# Shaping a nanobody against HepA

The surface this nanobody covers on HepA, a heterocyst differentiation ATP-binding protein from Rhodobacterales, is formed by two helical stretches and their neighboring loops. It mixes small alanines and aromatic rings with polar and charged side chains.

Target sequence: MTEPDLRARLTLLPQRTALVAGSIRKNLALSRDDLDDTEAWAALQAAALDGVIRAKGGLDAPLGEAGAGLSGGEARRLALARALLRRPRVLLLDEPTEGLDPVTAARALHGIRAYLPDAAILTTSHRSAELGWADRVILLT

Starting nanobody: EVQLVESGGGVVQPGGSLRLSCVASRIEDGSGFFAWYRQTPGNQRDWLATILIENFTRYADSVKGRFTVSRDNAKNTVYLQMNSLRPEDTALYYCRDFYTDYWGQGTLVTVSS

Co-folded model of the target and the binder:
């Protein structure tokens, strides 16, 4: 595998979301040129956000600047879904379940692994759900 | 009451086929996602296949092209169709419901001549 292939397979989910005004579909489509609705919904389900997006009117539901119209946790899960749609071999997550209730957090963590079963996942965390989900934990002091 | 019951395991010759079933007490149209795993003695469970909303599917490289996951929501059932079976496919096969985080007890598949 060449260096360009590795770079194409690496995705970072930072703490701050980078959502754009428009629609849910517009934001998800930033991940790939050929996004179809089936995979869009699957990525939303993996991020534990499909129910929220259906309730807001689906993929064409409007979204304001910086994710206005979603809670902070919902905006991060939309960004997570977009990251999953890139189908990375390496996914870097910065506190991916911050602000989520335990049930939603567990669903999102399981959804990440279900959507990207062969990806290497590195996450920063101080939450027990994320630590129990990880294969290895490295403590930084 | 939520239960996952796997069935369809058995003894089959190399090159044969089996269809495993996983019955859940309740499956909503497109609301849950499920996966199949397998475990050999002394090893961890290996992921095989996942089915998500809209019947979107993902497969482990080791089974891609040979195994197919599907669902029938009317029967509350998830299937794993296994074709071109090999001796290394011998394992205890599990169904997992990601929303409830339940596992079944497993169904044994033995591939031997």
């Amino acid at each position: 595998m060449t260096e360009p292939d590795l770079r194409a397979r690496l995705t970072l989910l930072p703490q701050r979301t980078a959502l754009v005004a428009g629609s849910i579909r517009k934001n998800l489509a930033l991940s790939r040129d050929d996004l179809d609705d089936t995979e869009a919904w699957a990525a939303l389900q993996a991020a534990a956000l499909d129910g929220v997006i259906r309730a807001k009117g689906g993929l064409d539901a409007p979204l304001g600047e910086a994710g206005a119209g979603l809670s902070g946790g919902e905006a991060r899960r939309l960004a997570l879904a977009r990251a999953l749609l890139r189908r990375p071999r390496v996914l870097l997550l910065d506190e991916p379940t911050e602000g989520l209730d335990p049930v939603t957090a567990a669903r999102a963590l399981h959804g990440i692994r279900a959507y990207l079963p062969d990806a290497a996942i590195l996450t920063t965390s101080h939450r027990s759900a994320e630590l129990g989900w990880a294969d290895r934990v490295i403590l930084l002091t | 009451e939520v239960q996952l019951v796997e069935s369809g395991g058995g003894v089959v010759q190399p090159g044969g086929s089996l269809r495993l079933s996983c019955v859940a007490s309740r499956i909503e149209d497109g609301s849950g996602f499920f996966a199949w795993y397998r475990q050999t003695p002394g090893n961890q469970r290996d992921w095989l296949a996942t089915i998500l909303i809209e019947n979107f599917t993902r497969y482990a490289d080791s089974v891609k092209g040979r195994f197919t996951v599907s669902r029938d929501n009317a029967k509350n059932t998830v299937y794993l169709q296994m074709n071109s079976l090999r001796p290394e496919d011998t394992a205890l096969y599990y169904c997992r419901d990601f929303y409830t985080d339940y596992w079944g007890q497993g169904t044994l598949v033995t591939v031997s001549s």

Every structure and outcome here is a computed prediction, untested by experiment. Residues are numbered sequentially along each chain, not by an antibody scheme. Each candidate makes substitutions in the incumbent, the best nanobody so far, and is compared with it.

## Candidate 1: S31->T

The S31->T variant should bind HepA about as well as the incumbent. This CDR1 residue makes a backbone hydrogen bond to target Q45, and threonine preserves it. The extra methyl group adds no contact, and S31 stays.

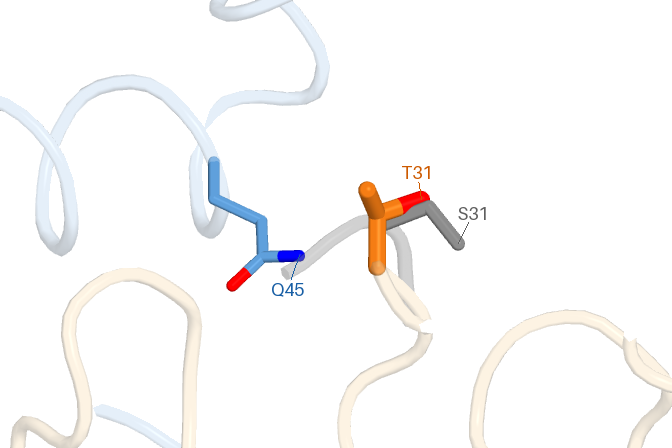
S31->T beside target Q45, with the old side chain gray, the new one orange and the target blue. Each close-up shows one of several predicted models, with close polar atoms joined by dashes; only those that persist from model to model count as bonds in the text.

## Candidate 2: R58->Y

Applied to the incumbent, R58->Y is predicted to disfavor binding. In CDR2, R58 lies near the like charge of target R87, but it also hydrogen-bonds to the backbone of target Y115. The tyrosine variant cannot be placed reliably, so we can only infer that the bond may matter more than the repulsion. R58 stays.

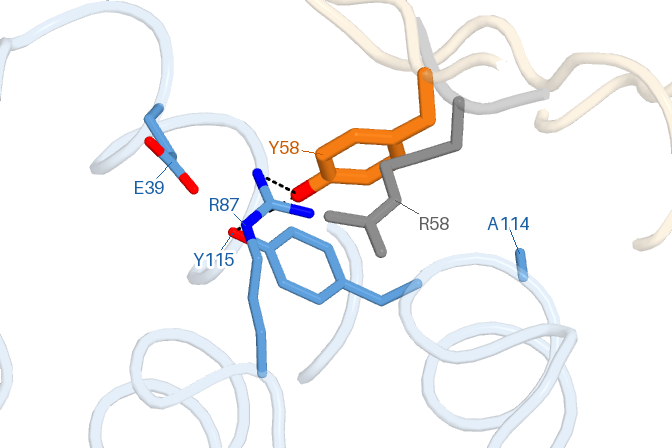
R58->Y with target E39, R87, A114 and Y115.

## Candidate 3: T50->I

Within the binder, T50->I leaves predicted affinity essentially unaltered. T50 in CDR2 only grazes target A114, whereas isoleucine packs against it. The closer hydrophobic contact brings no clear benefit, so threonine remains.

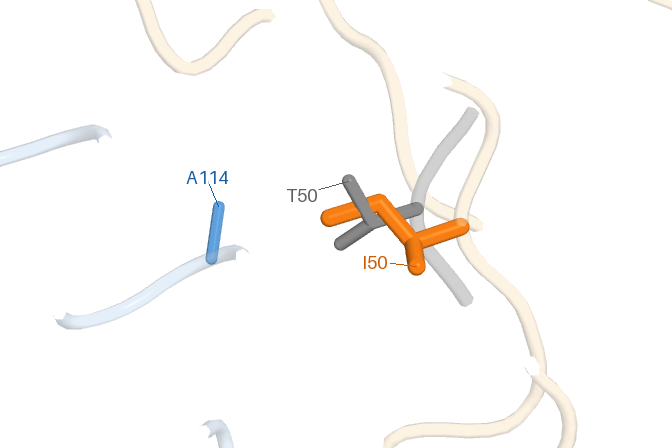
T50->I beside target A114.

## Candidate 4: E54->Q

For the E54->Q variant, the prediction is no real gain, no real loss. The CDR2 glutamate rests against target T38 and W41 and forms a salt bridge with the target's R54. Glutamine keeps the packing without the bridge, suggesting that the charge pair contributes little. The incumbent stands.

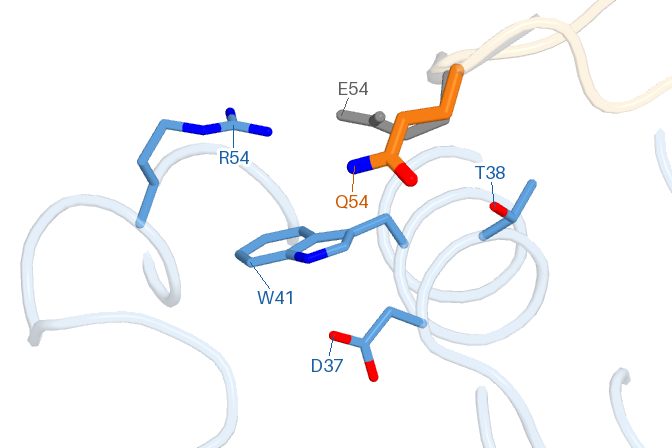
E54->Q with target D37, T38, W41 and R54.

## Candidate 5: T50->W

If T50->W is applied, binding is expected to go down sharply. Threonine's light contact with target A114 gives way to a complex with no dependable arrangement. Since isoleucine is tolerated here, the much larger indole ring probably exceeds the available room. T50 is retained.

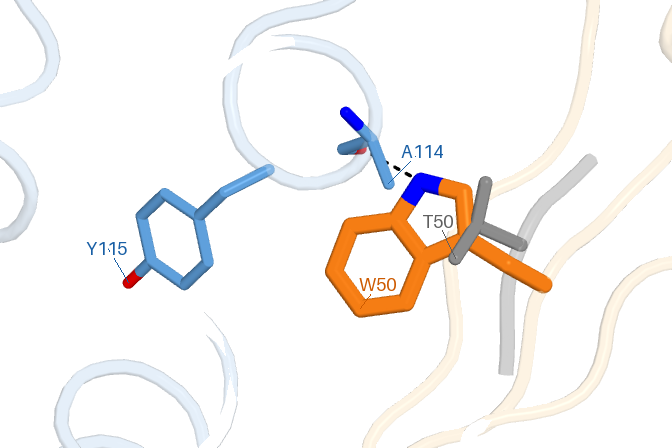
T50->W with target A114 and Y115.

## Candidate 6: L52->F

According to the structural model, L52->F increases binding to HepA. Leucine at this CDR2 position packs against target A42, while phenylalanine holds that contact and also reaches target Y115. The ring plausibly helps by spanning the two helices with a broader hydrophobic face. This candidate becomes the incumbent.

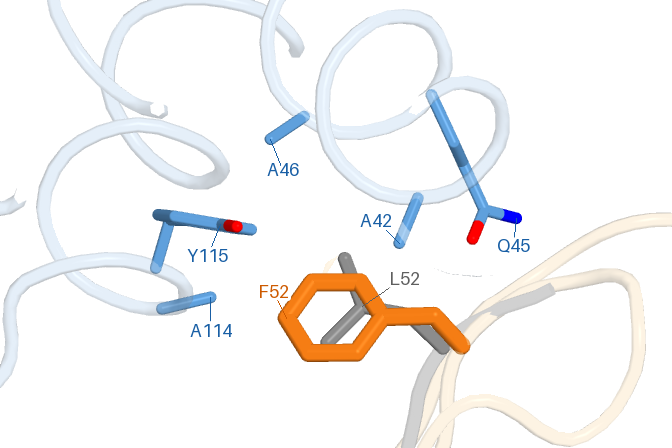
L52->F with target A42, Q45, A46, A114 and Y115.

## Candidate 7: F56->A + R58->I + F98->R

The F56->A + R58->I + F98->R variant is expected to bind far less tightly than the incumbent, and is discarded. Beforehand, F56 in CDR2 covers target T38, E39, A42 and Y115, binder R58 bonds to the Y115 backbone, and F98 in CDR3 lies against target A114. Afterward, the binding geometry is uncertain. Losing two rings and a hydrogen-bond donor could explain this, but no single substitution can be blamed.

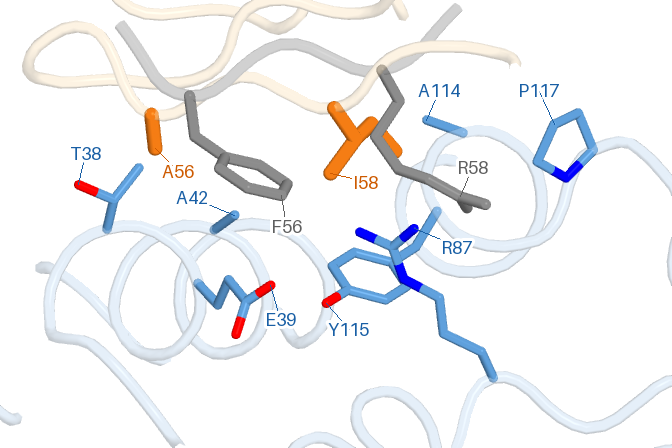
F56->A and R58->I with target residues including T38, E39, A42, R87 and Y115.

## Candidate 8: I53->A

Applied to the incumbent, I53->A disfavors binding in the model. The CDR2 backbone still hydrogen-bonds to target Q45, but alanine gives up isoleucine's packing against target W41 and Q45. That loss, with nothing else altered, is the likely cost, and the substitution is not adopted here.

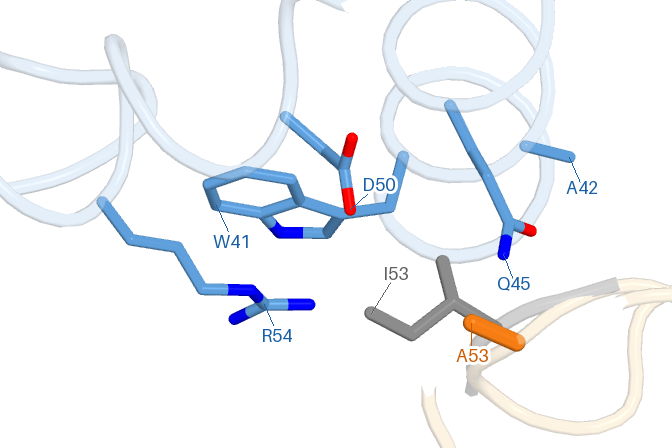
I53->A with target W41, A42, Q45, D50 and R54.

## Candidate 9: S31->A

The S31->A substitution does not appreciably alter the binder's computed affinity. The hydrogen bond to target Q45 survives removal of the hydroxyl, as expected of a backbone interaction. Serine, threonine and alanine all appear adequate, and serine stays.

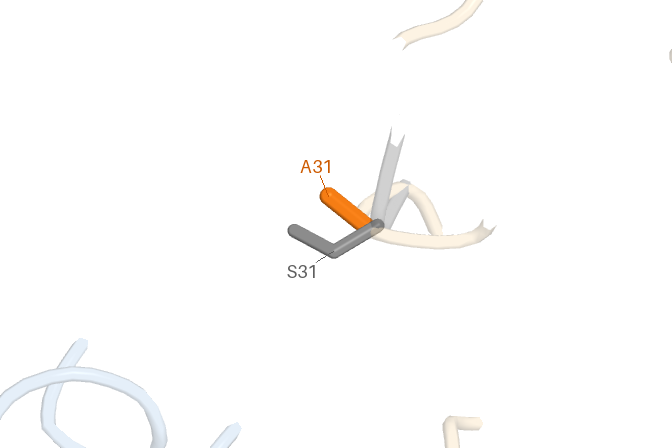
S31->A, with no target residue near enough to be drawn.

## Candidate 10: G32->Q

The G32->Q variant is a predicted tie, leaving the incumbent in place. Glycine and glutamine at this CDR1 position both merely brush target Q45. Neighboring binder residue S31 loses its backbone bond to Q45, which suggests that this bond is dispensable or its loss is offset.

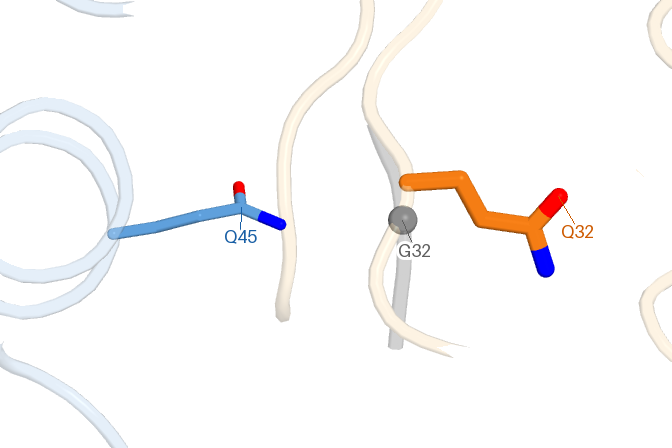
G32->Q beside target Q45.

## Candidate 11: F52->G + F98->W + Y99->F

If F52->G + F98->W + Y99->F is applied, predicted binding falls steeply. In the incumbent, F52 meets target A42 and Y115, while CDR3 residues F98 and Y99 meet target A114 and R107, respectively. The variant yields no trustworthy complex and is dropped. Removing the helpful F52 ring is a reasonable suspect, although either CDR3 substitution could contribute.

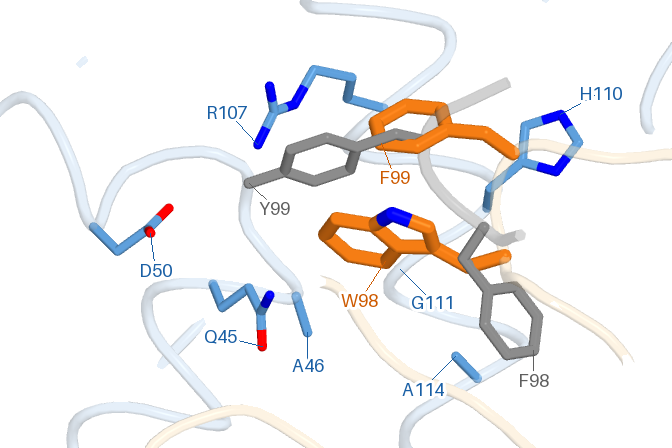
F98->W and Y99->F with target residues including Q45, R107, H110 and A114.

## Candidate 12: I53->A + E54->S + T100->L

According to the structural model, I53->A + E54->S + T100->L increases binding, and all three enter the incumbent. Binder A53 again loses its packing and keeps the backbone bond to target Q45. Binder S54 gives up target W41 and the salt bridge, but stays against target T38 and gains a hydrogen bond to its backbone. Neither threonine nor leucine at CDR3 position 100 contacts HepA consistently.

A substitution that is unfavorable alone can thus belong to a favorable combination. The short serine's new bond may compensate, but its effect is not isolated, and the contacts do not explain any role for L100.

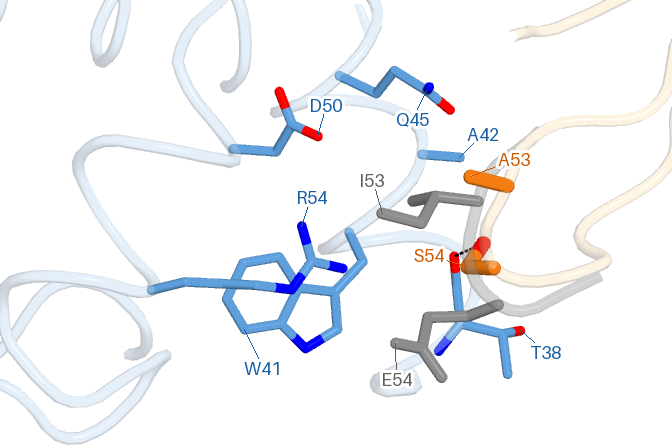
E54->S and I53->A with target residues including T38, W41, Q45 and R54.

## Candidate 13: A53->S + F98->D + Y99->T

The A53->S + F98->D + Y99->T variant is predicted to bind less tightly than the incumbent. Binder S53 adds a hydrogen bond to target Q45. Binder D98 trades packing against target A114 for a salt bridge with R107 and a backbone hydrogen bond to H110. At binder position 99, faint contact shifts from target Q45 and R107 to H110, while binder D101 loses its packing against H110.

The new polar bonds may not repay the lost packing and the cost of shedding water, though the individual effects cannot be separated. None of the substitutions is kept.

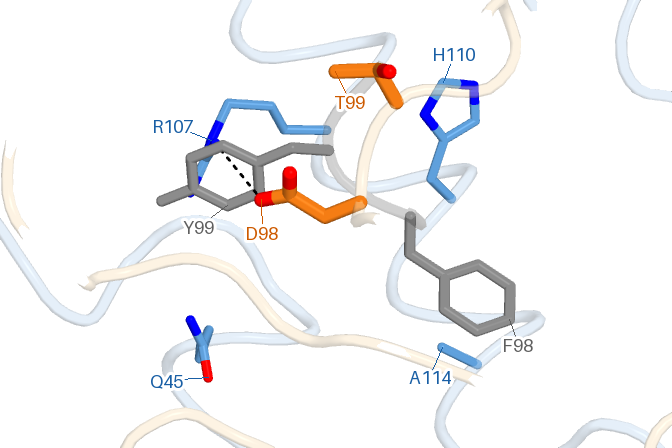
F98->D and Y99->T with target Q45, R107, H110 and A114.

## Candidate 14: D101->N

Applied to the incumbent, D101->N is computed to be roughly binding-neutral. The two similarly shaped side chains both rest against target H110, so this CDR3 contact seems not to need a charge. D101 stays.

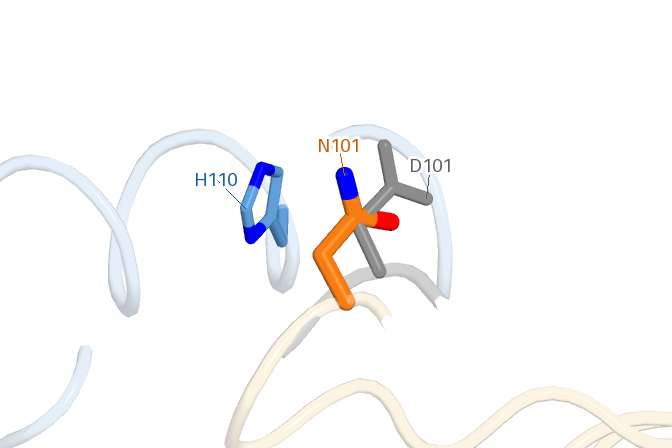
D101->N beside target H110.

## Candidate 15: F33->I

Within the binder, F33->I increases predicted affinity and is carried forward. Isoleucine in CDR1 retains packing against target Q45 and A114 but loses G111, while binder F98 gains contact with target R113. The smaller, branched side chain may let CDR3 settle more closely against the helix.

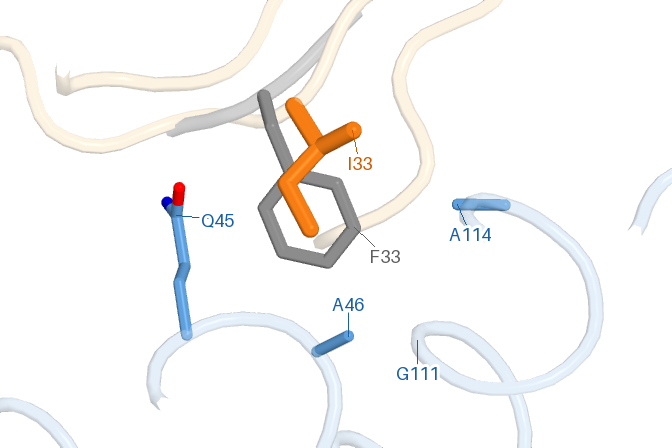
F33->I with target Q45, A46, G111 and A114.

## The resulting design

Candidate 15 is the best overall, carrying F33->I + L52->F + I53->A + E54->S + T100->L. It is predicted to bind far better than the starting nanobody, and its interface is modelled with confidence.

Final sequence: EVQLVESGGGVVQPGGSLRLSCVASRIEDGSGIFAWYRQTPGNQRDWLATIFASNFTRYADSVKGRFTVSRDNAKNTVYLQMNSLRPEDTALYYCRDFYLDYWGQGTLVTVSS

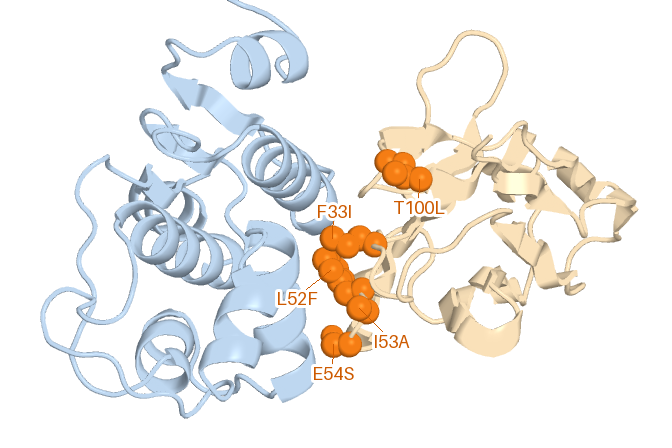
The final complex, with HepA pale blue, the nanobody pale orange and the side chains that differ from the start as orange spheres.

## What HepA asks of a binder

The predictions favor well-fitted hydrophobic side chains over target A42, A114 and Y115. The clearest preferences are phenylalanine over leucine at binder position 52, and isoleucine over phenylalanine at 33. The favored design also keeps aromatic F56 across target T38, E39, A42 and Y115, and aromatic F98 against target H110, R113 and A114, although neither is varied alone. Binder W47, in the framework, rests on target P117.

Around this packing, the predictions favor binder R58 bonding to the backbone of target Y115, and small A53 and S54, introduced together with L100, bonding to target Q45 and T38. Binder Y99 also bonds to target Q45 and packs against R107. Binder positions 31, 32 and 101 tolerate the substitutions tried.

They argue against tryptophan at binder position 50, tyrosine at 58, alanine at 53 on its own, and combinations that strip aromatic rings from the interface, even when new polar bonds take their place.